Side-chain substitutions in a minibinder for the XerC core-binding domain

A surface that mixes hydrocarbon with charge poses a double problem: a binder must cover the nonpolar side chains while leaving the charged ones access to water or a polar partner. The target here, the core-binding domain of the tyrosine recombinase XerC from Escherichia coli O6:H1, presented such a surface, built mostly from helices.

Target sequence: TDLHTDVERYLRYLSVERQLSPITLLNYQRQLEAIINFASENGLQSWQQCDVTMVRNFAVRSRRKGLGAASLALRLSALRSFFDWLV

Starting binder sequence: MTESERDFARDLSDLGAEYAGDPELERKLAEILRNLGRDPELQLDRLADLADEVAARAADRGDPDLRAFASFIRLNVTVFRRQRALARAQ

The 90-residue binder met the target mainly through its fourth helix, with support from its first. All structures and effects on binding described here came from computational prediction, not laboratory measurement. Each design was compared with the parent sequence, meaning the best one up to that point.

1. The first substitution was L to N at position 86, in helix 4, where leucine touched target Q48. It appeared inconsequential for predicted binding and was not kept. Asparagine preserved the contact and added a hydrogen bond to the backbone of target Q48, which perhaps only replaced a bond to water.

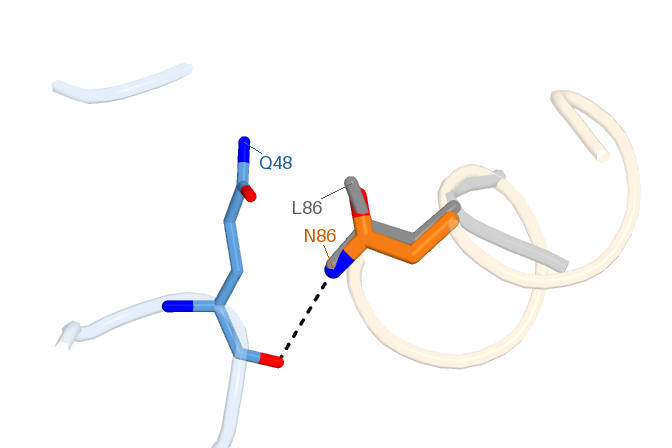
L to N at binder position 86, with the old side chain gray, the new one orange and target Q48 blue. Here and below, any dashes link polar atoms that lie close in one sampled model; the text follows the consensus of the predictions, so the two can differ.

2. Binder D11, in helix 1, formed a salt bridge with target R56. Given D to K at position 11, the design was expected to fall short of the parent sequence in binding, and aspartate stayed. The complex could not be modelled reliably. A likely cause was repulsion between the positive lysine and the target arginine.

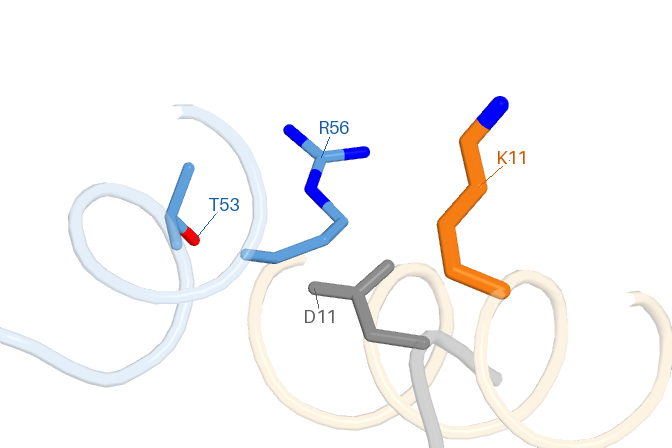
D to K at binder position 11, with target T53 and R56.

3. V to N at position 79 replaced a helix 4 side chain nestled among target D51, V52, V55 and F83. The complex was predicted to be far less stable, and the substitution was rejected. No dependable binding arrangement emerged. Asparagine is close to valine in size, so the cost probably lay in burying a polar amide against mostly nonpolar neighbours.

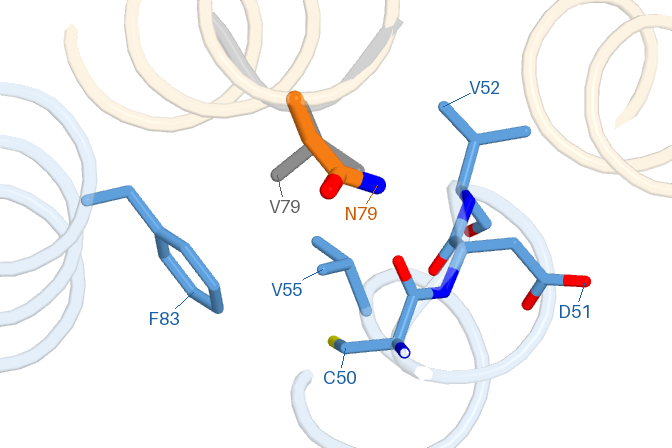
V to N at binder position 79, overlaid on the parent's pose, with target D51, V52, V55 and F83.

4. Binder L75, one helical turn away, lay against target V55, L76, L79, R80 and F83. L to Y at position 75 appeared severely detrimental to predicted binding, so leucine remained. The binder's placement became uncertain, suggesting that this largely hydrophobic patch could not accommodate a larger, rigid ring with a hydroxyl group.

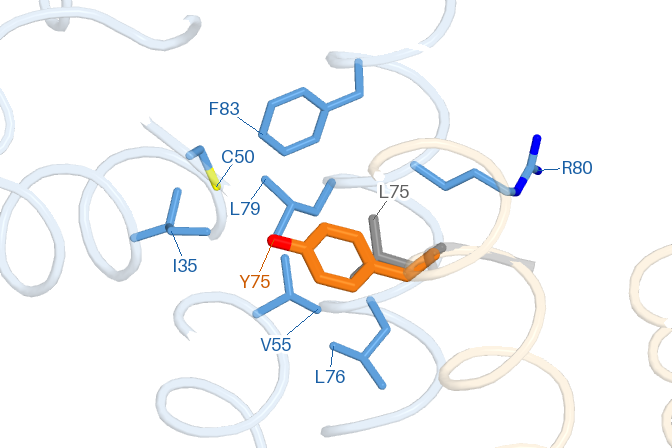
L to Y at binder position 75, overlaid on the parent's pose, with target V55, L76, L79, R80 and F83.

5. This design combined F to V at position 72 with Q to V at position 83, both in helix 4. The phenylalanine had touched target R56, A59 and L76, and the glutamine target D51. The design was expected to bind far less well than the parent sequence and was discarded. It yielded no trustworthy complex. Valine has a shorter reach than either residue and favors helices less, but neither substitution could be blamed separately.

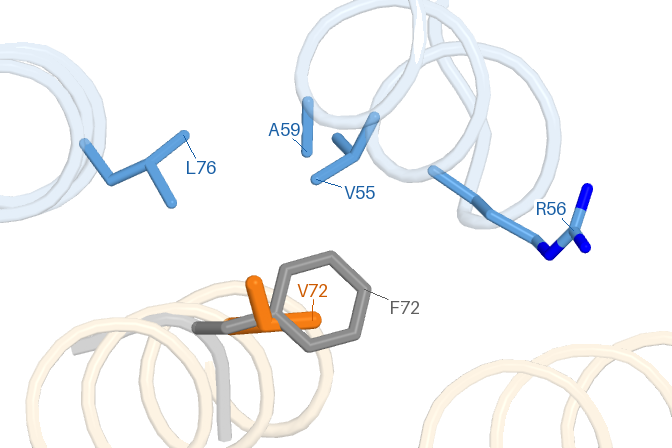
F to V at binder position 72, with target V55, R56, A59 and L76.

6. Binder S71, in helix 4, touched target A73 and L76 and hydrogen-bonded to the A73 backbone. With S to L at position 71, the complex was predicted to be about as stable as before, and serine stayed. Leucine met target A73 and S77, while binder Y19 gained contact with target R63 and binder F72 with target V55. The added packing may have offset the lost hydrogen bond.

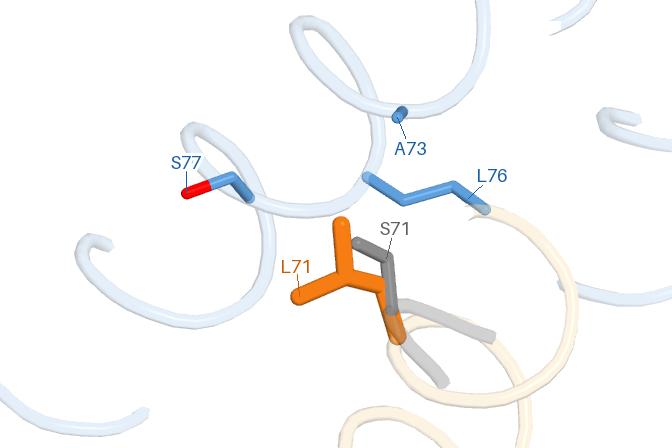
S to L at binder position 71, with target A73, L76 and S77.

7. T to R at position 78 altered a helix 4 residue that rested against target R80, F83 and D84 and hydrogen-bonded to the aspartate. It appeared highly detrimental to computed binding and was dropped. No reliable geometry was obtained. Although arginine might have paired with target D84, its bulk and its charge beside target R80 probably counted for more.

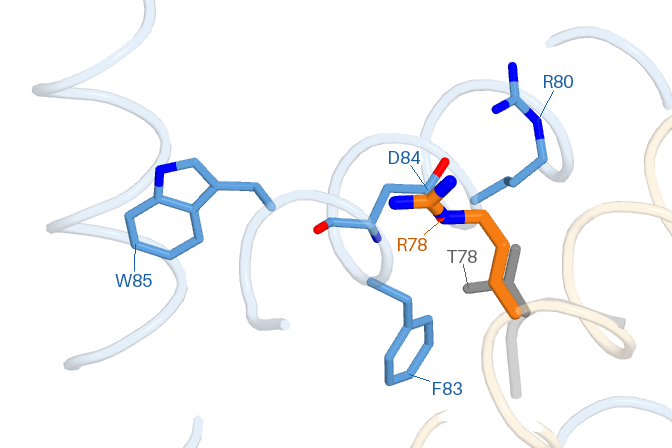
T to R at binder position 78, overlaid on the parent's pose, with target R80, F83 and D84.

8. L to M at position 75 exchanged the leucine contacting target V55, L76, L79, R80 and F83 for a similarly sized nonpolar residue. The design was expected to trail the parent sequence in binding and was set aside. Its contacts could not be assigned with confidence. The penalty was milder than for tyrosine, and together the results suggested that leucine's compact, branched shape mattered as well as its hydrophobicity.

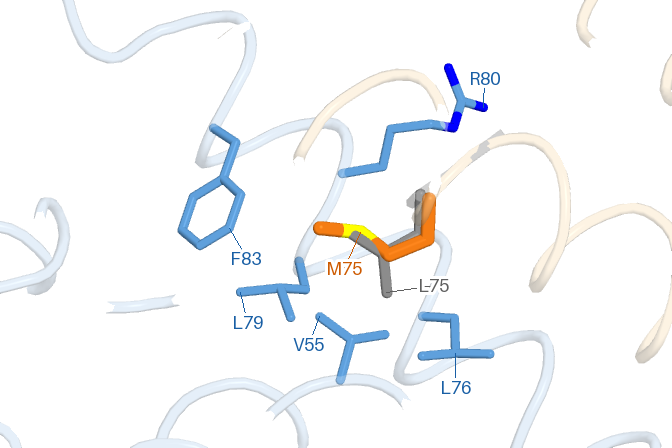
L to M at binder position 75, with target V55, L76, L79, R80 and F83.

9. Binder L15, in helix 1, only grazed target R56 and V60. With L to F at position 15, the complex was predicted to be far more stable, and this design became the parent sequence. Phenylalanine itself only brushed target A59 and L72, but binder E18 gained a salt bridge to target R63, and binder Y19 settled against the same arginine. The ring may have acted indirectly, by adjusting how helix 1 sat.

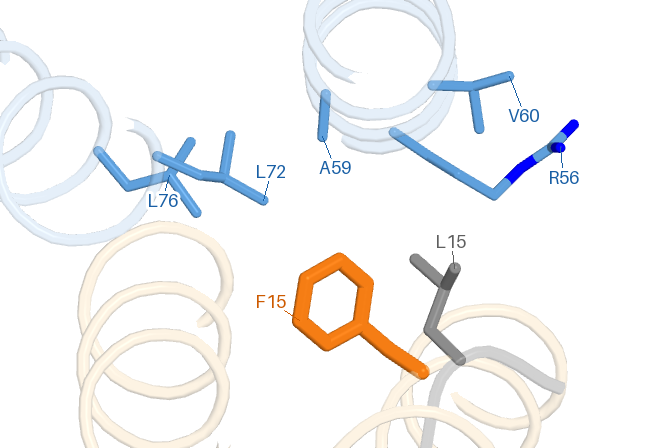
L to F at binder position 15, with target R56, A59, V60 and L72.

10. A to E at position 48 changed a helix 3 residue that had no persistent contact with the target. It appeared beneficial to predicted binding and was carried forward. Glutamate formed a salt bridge with target R80. Its length and negative charge probably let it engage an arginine beyond alanine's reach.

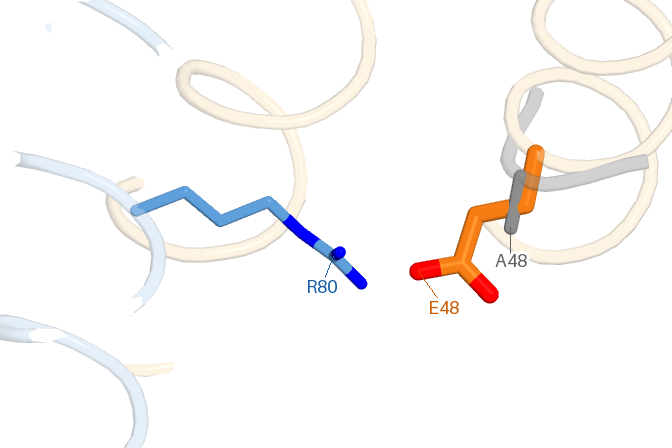
A to E at binder position 48, with target R80.

11. Binder F72 lay against target R56, A59 and L76. Given F to M at position 72, the design was expected roughly to equal the parent sequence in binding, and phenylalanine stayed. Methionine touched target V55, R56 and L76, while binder D11 gained a hydrogen bond to target T53 and binder N76 a contact with target V52. A long nonpolar chain apparently could stand in for the ring.

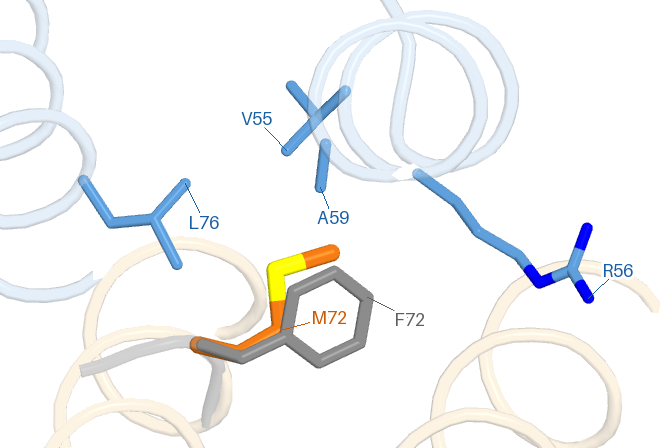
F to M at binder position 72, with target V55, R56, A59 and L76.

12. This design paired F to L at position 8, in helix 1, with R to Q at position 67, in helix 4. The old residues touched target V52 and A73, respectively. The complex was predicted to be more stable, and both substitutions were kept. Glutamine still met target A73, leucine only skimmed target V52, and binder S71 lost a hydrogen bond to target S77 as binder F80 eased away from target V52. These contacts did not explain the gain, and neither substitution was tested alone.

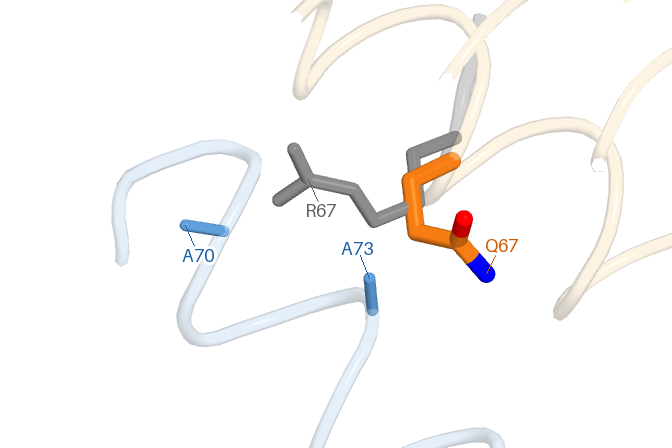
R to Q at binder position 67, with target A70 and A73.

13. Binder N76, in helix 4, made marginal contact with target V52 and V55. N to A at position 76 appeared beneficial to modelled binding and entered the parent sequence. Alanine fitted against target V52, as did binder L8 and D11, and the latter gained a hydrogen bond to the backbone of target T53. The binder lost its E18 salt bridge and Y19 packing with target R63, and its F72 contact with target A59. Removing the amide probably allowed a closer fit around the nonpolar valine.

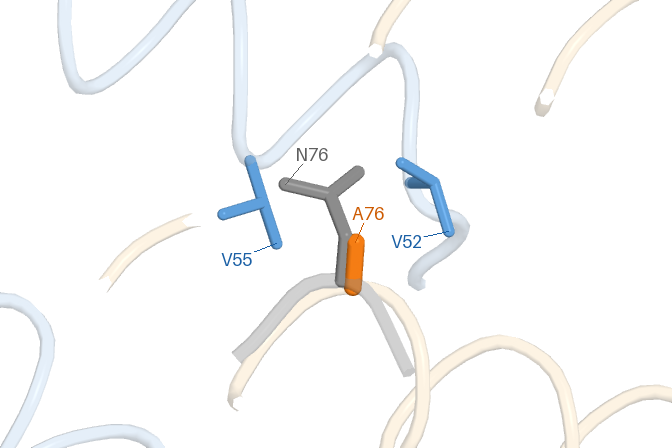
N to A at binder position 76, with target V52 and V55.

14. Binder F80, in helix 4, now lay just within reach of target V52. Given F to M at position 80, the design was expected to fall short of the parent sequence in binding and was not adopted. Methionine's contact was similarly faint, while binder D11 lost touch with target V52 and binder L75 gained contact with target F83. The ring may have supported the binder's own fold, though the contacts left the cause unclear.

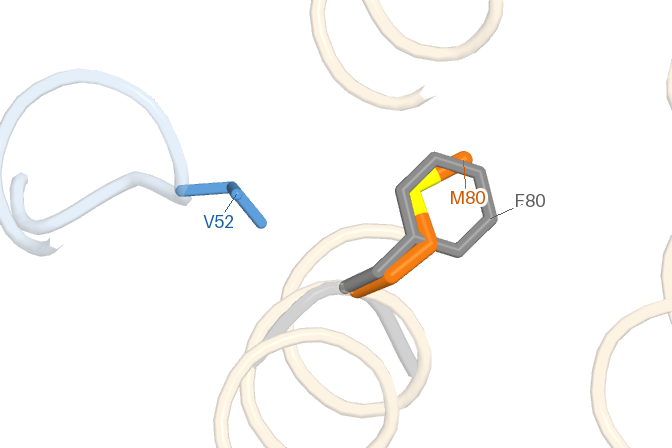
F to M at binder position 80, with target V52.

15. Binder D11 now touched target V52, hydrogen-bonded to target T53 and formed a salt bridge with target R56. With D to N at position 11, the complex was predicted to be about equally stable, so aspartate remained. Asparagine lost the salt bridge but kept contact with target V52 and R56 and a hydrogen bond to target T53. Lysine's earlier penalty therefore probably reflected its positive charge or length more than the missing salt bridge.

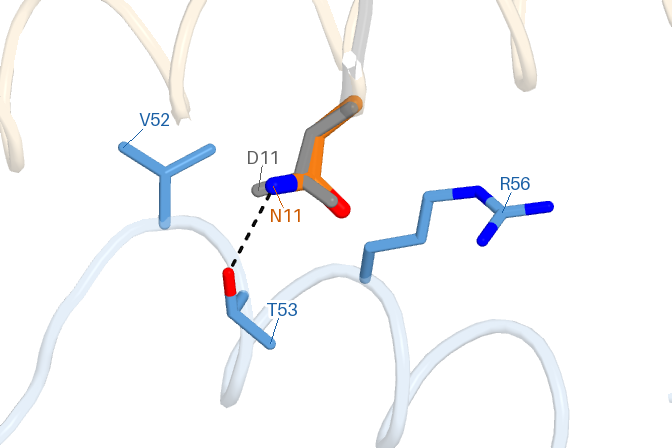
D to N at binder position 11, with target V52, T53 and R56.

16. P to M at position 64 replaced the helix 4 proline resting on target A69 and A70. It appeared to matter little for predicted binding and was not kept. Methionine touched the same alanines, whose small side chains presumably offered little further surface to cover.

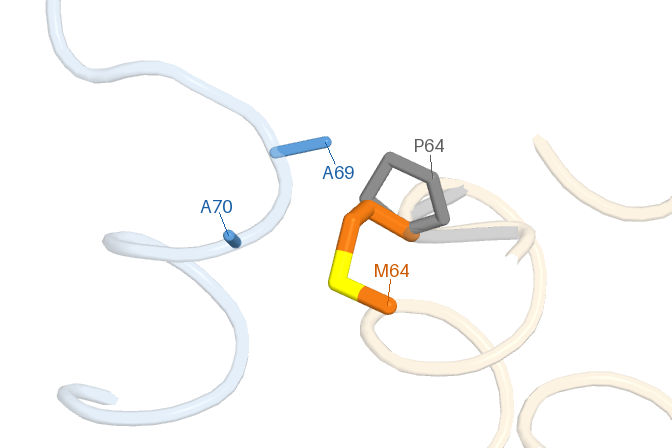
P to M at binder position 64, with target A69 and A70.

Design 13 was the best overall, with a confidently modelled interface and far better predicted binding than the start. It differed from the start in carrying L8, F15, E48, Q67 and A76.

Final binder sequence: MTESERDLARDLSDFGAEYAGDPELERKLAEILRNLGRDPELQLDRLEDLADEVAARAADRGDPDLQAFASFIRLAVTVFRRQRALARAQ

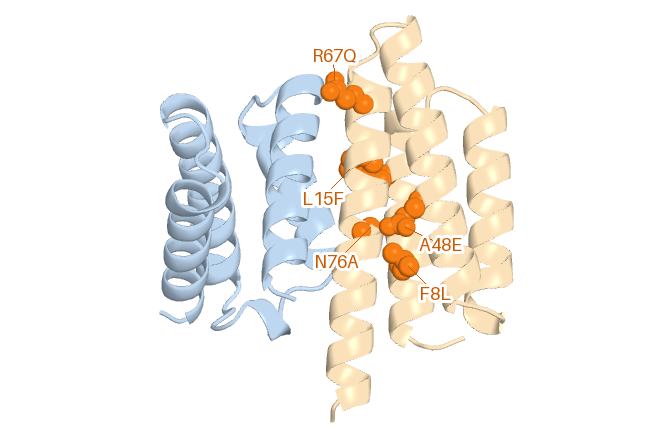
The final complex, with the target pale blue, the binder pale orange and side chains that differ from the start as orange spheres.

The predictions favored an interface carried by binder helix 4, fitted to the nonpolar patch of target V52, V55, L76, L79 and F83. On that helix they preferred leucine at 75, valine at 79, threonine at 78, a small alanine at 76 and phenylalanine at 80. Position 72 accepted either phenylalanine or methionine, and positions 64, 71 and 86 tolerated the substitutions tried.

Around this core, the predictions favored an aromatic ring at binder position 15, aspartate or asparagine at 11, and leucine at 8 together with glutamine at 67. They also favored glutamate at 48, although its salt bridge to target R80 was not evident in the final complex. The choices to avoid were long, positive side chains at binder positions 11 and 78, beside target arginines; a polar amide at 79; tyrosine or methionine at 75; methionine at 80; and valines at 72 and 83 together.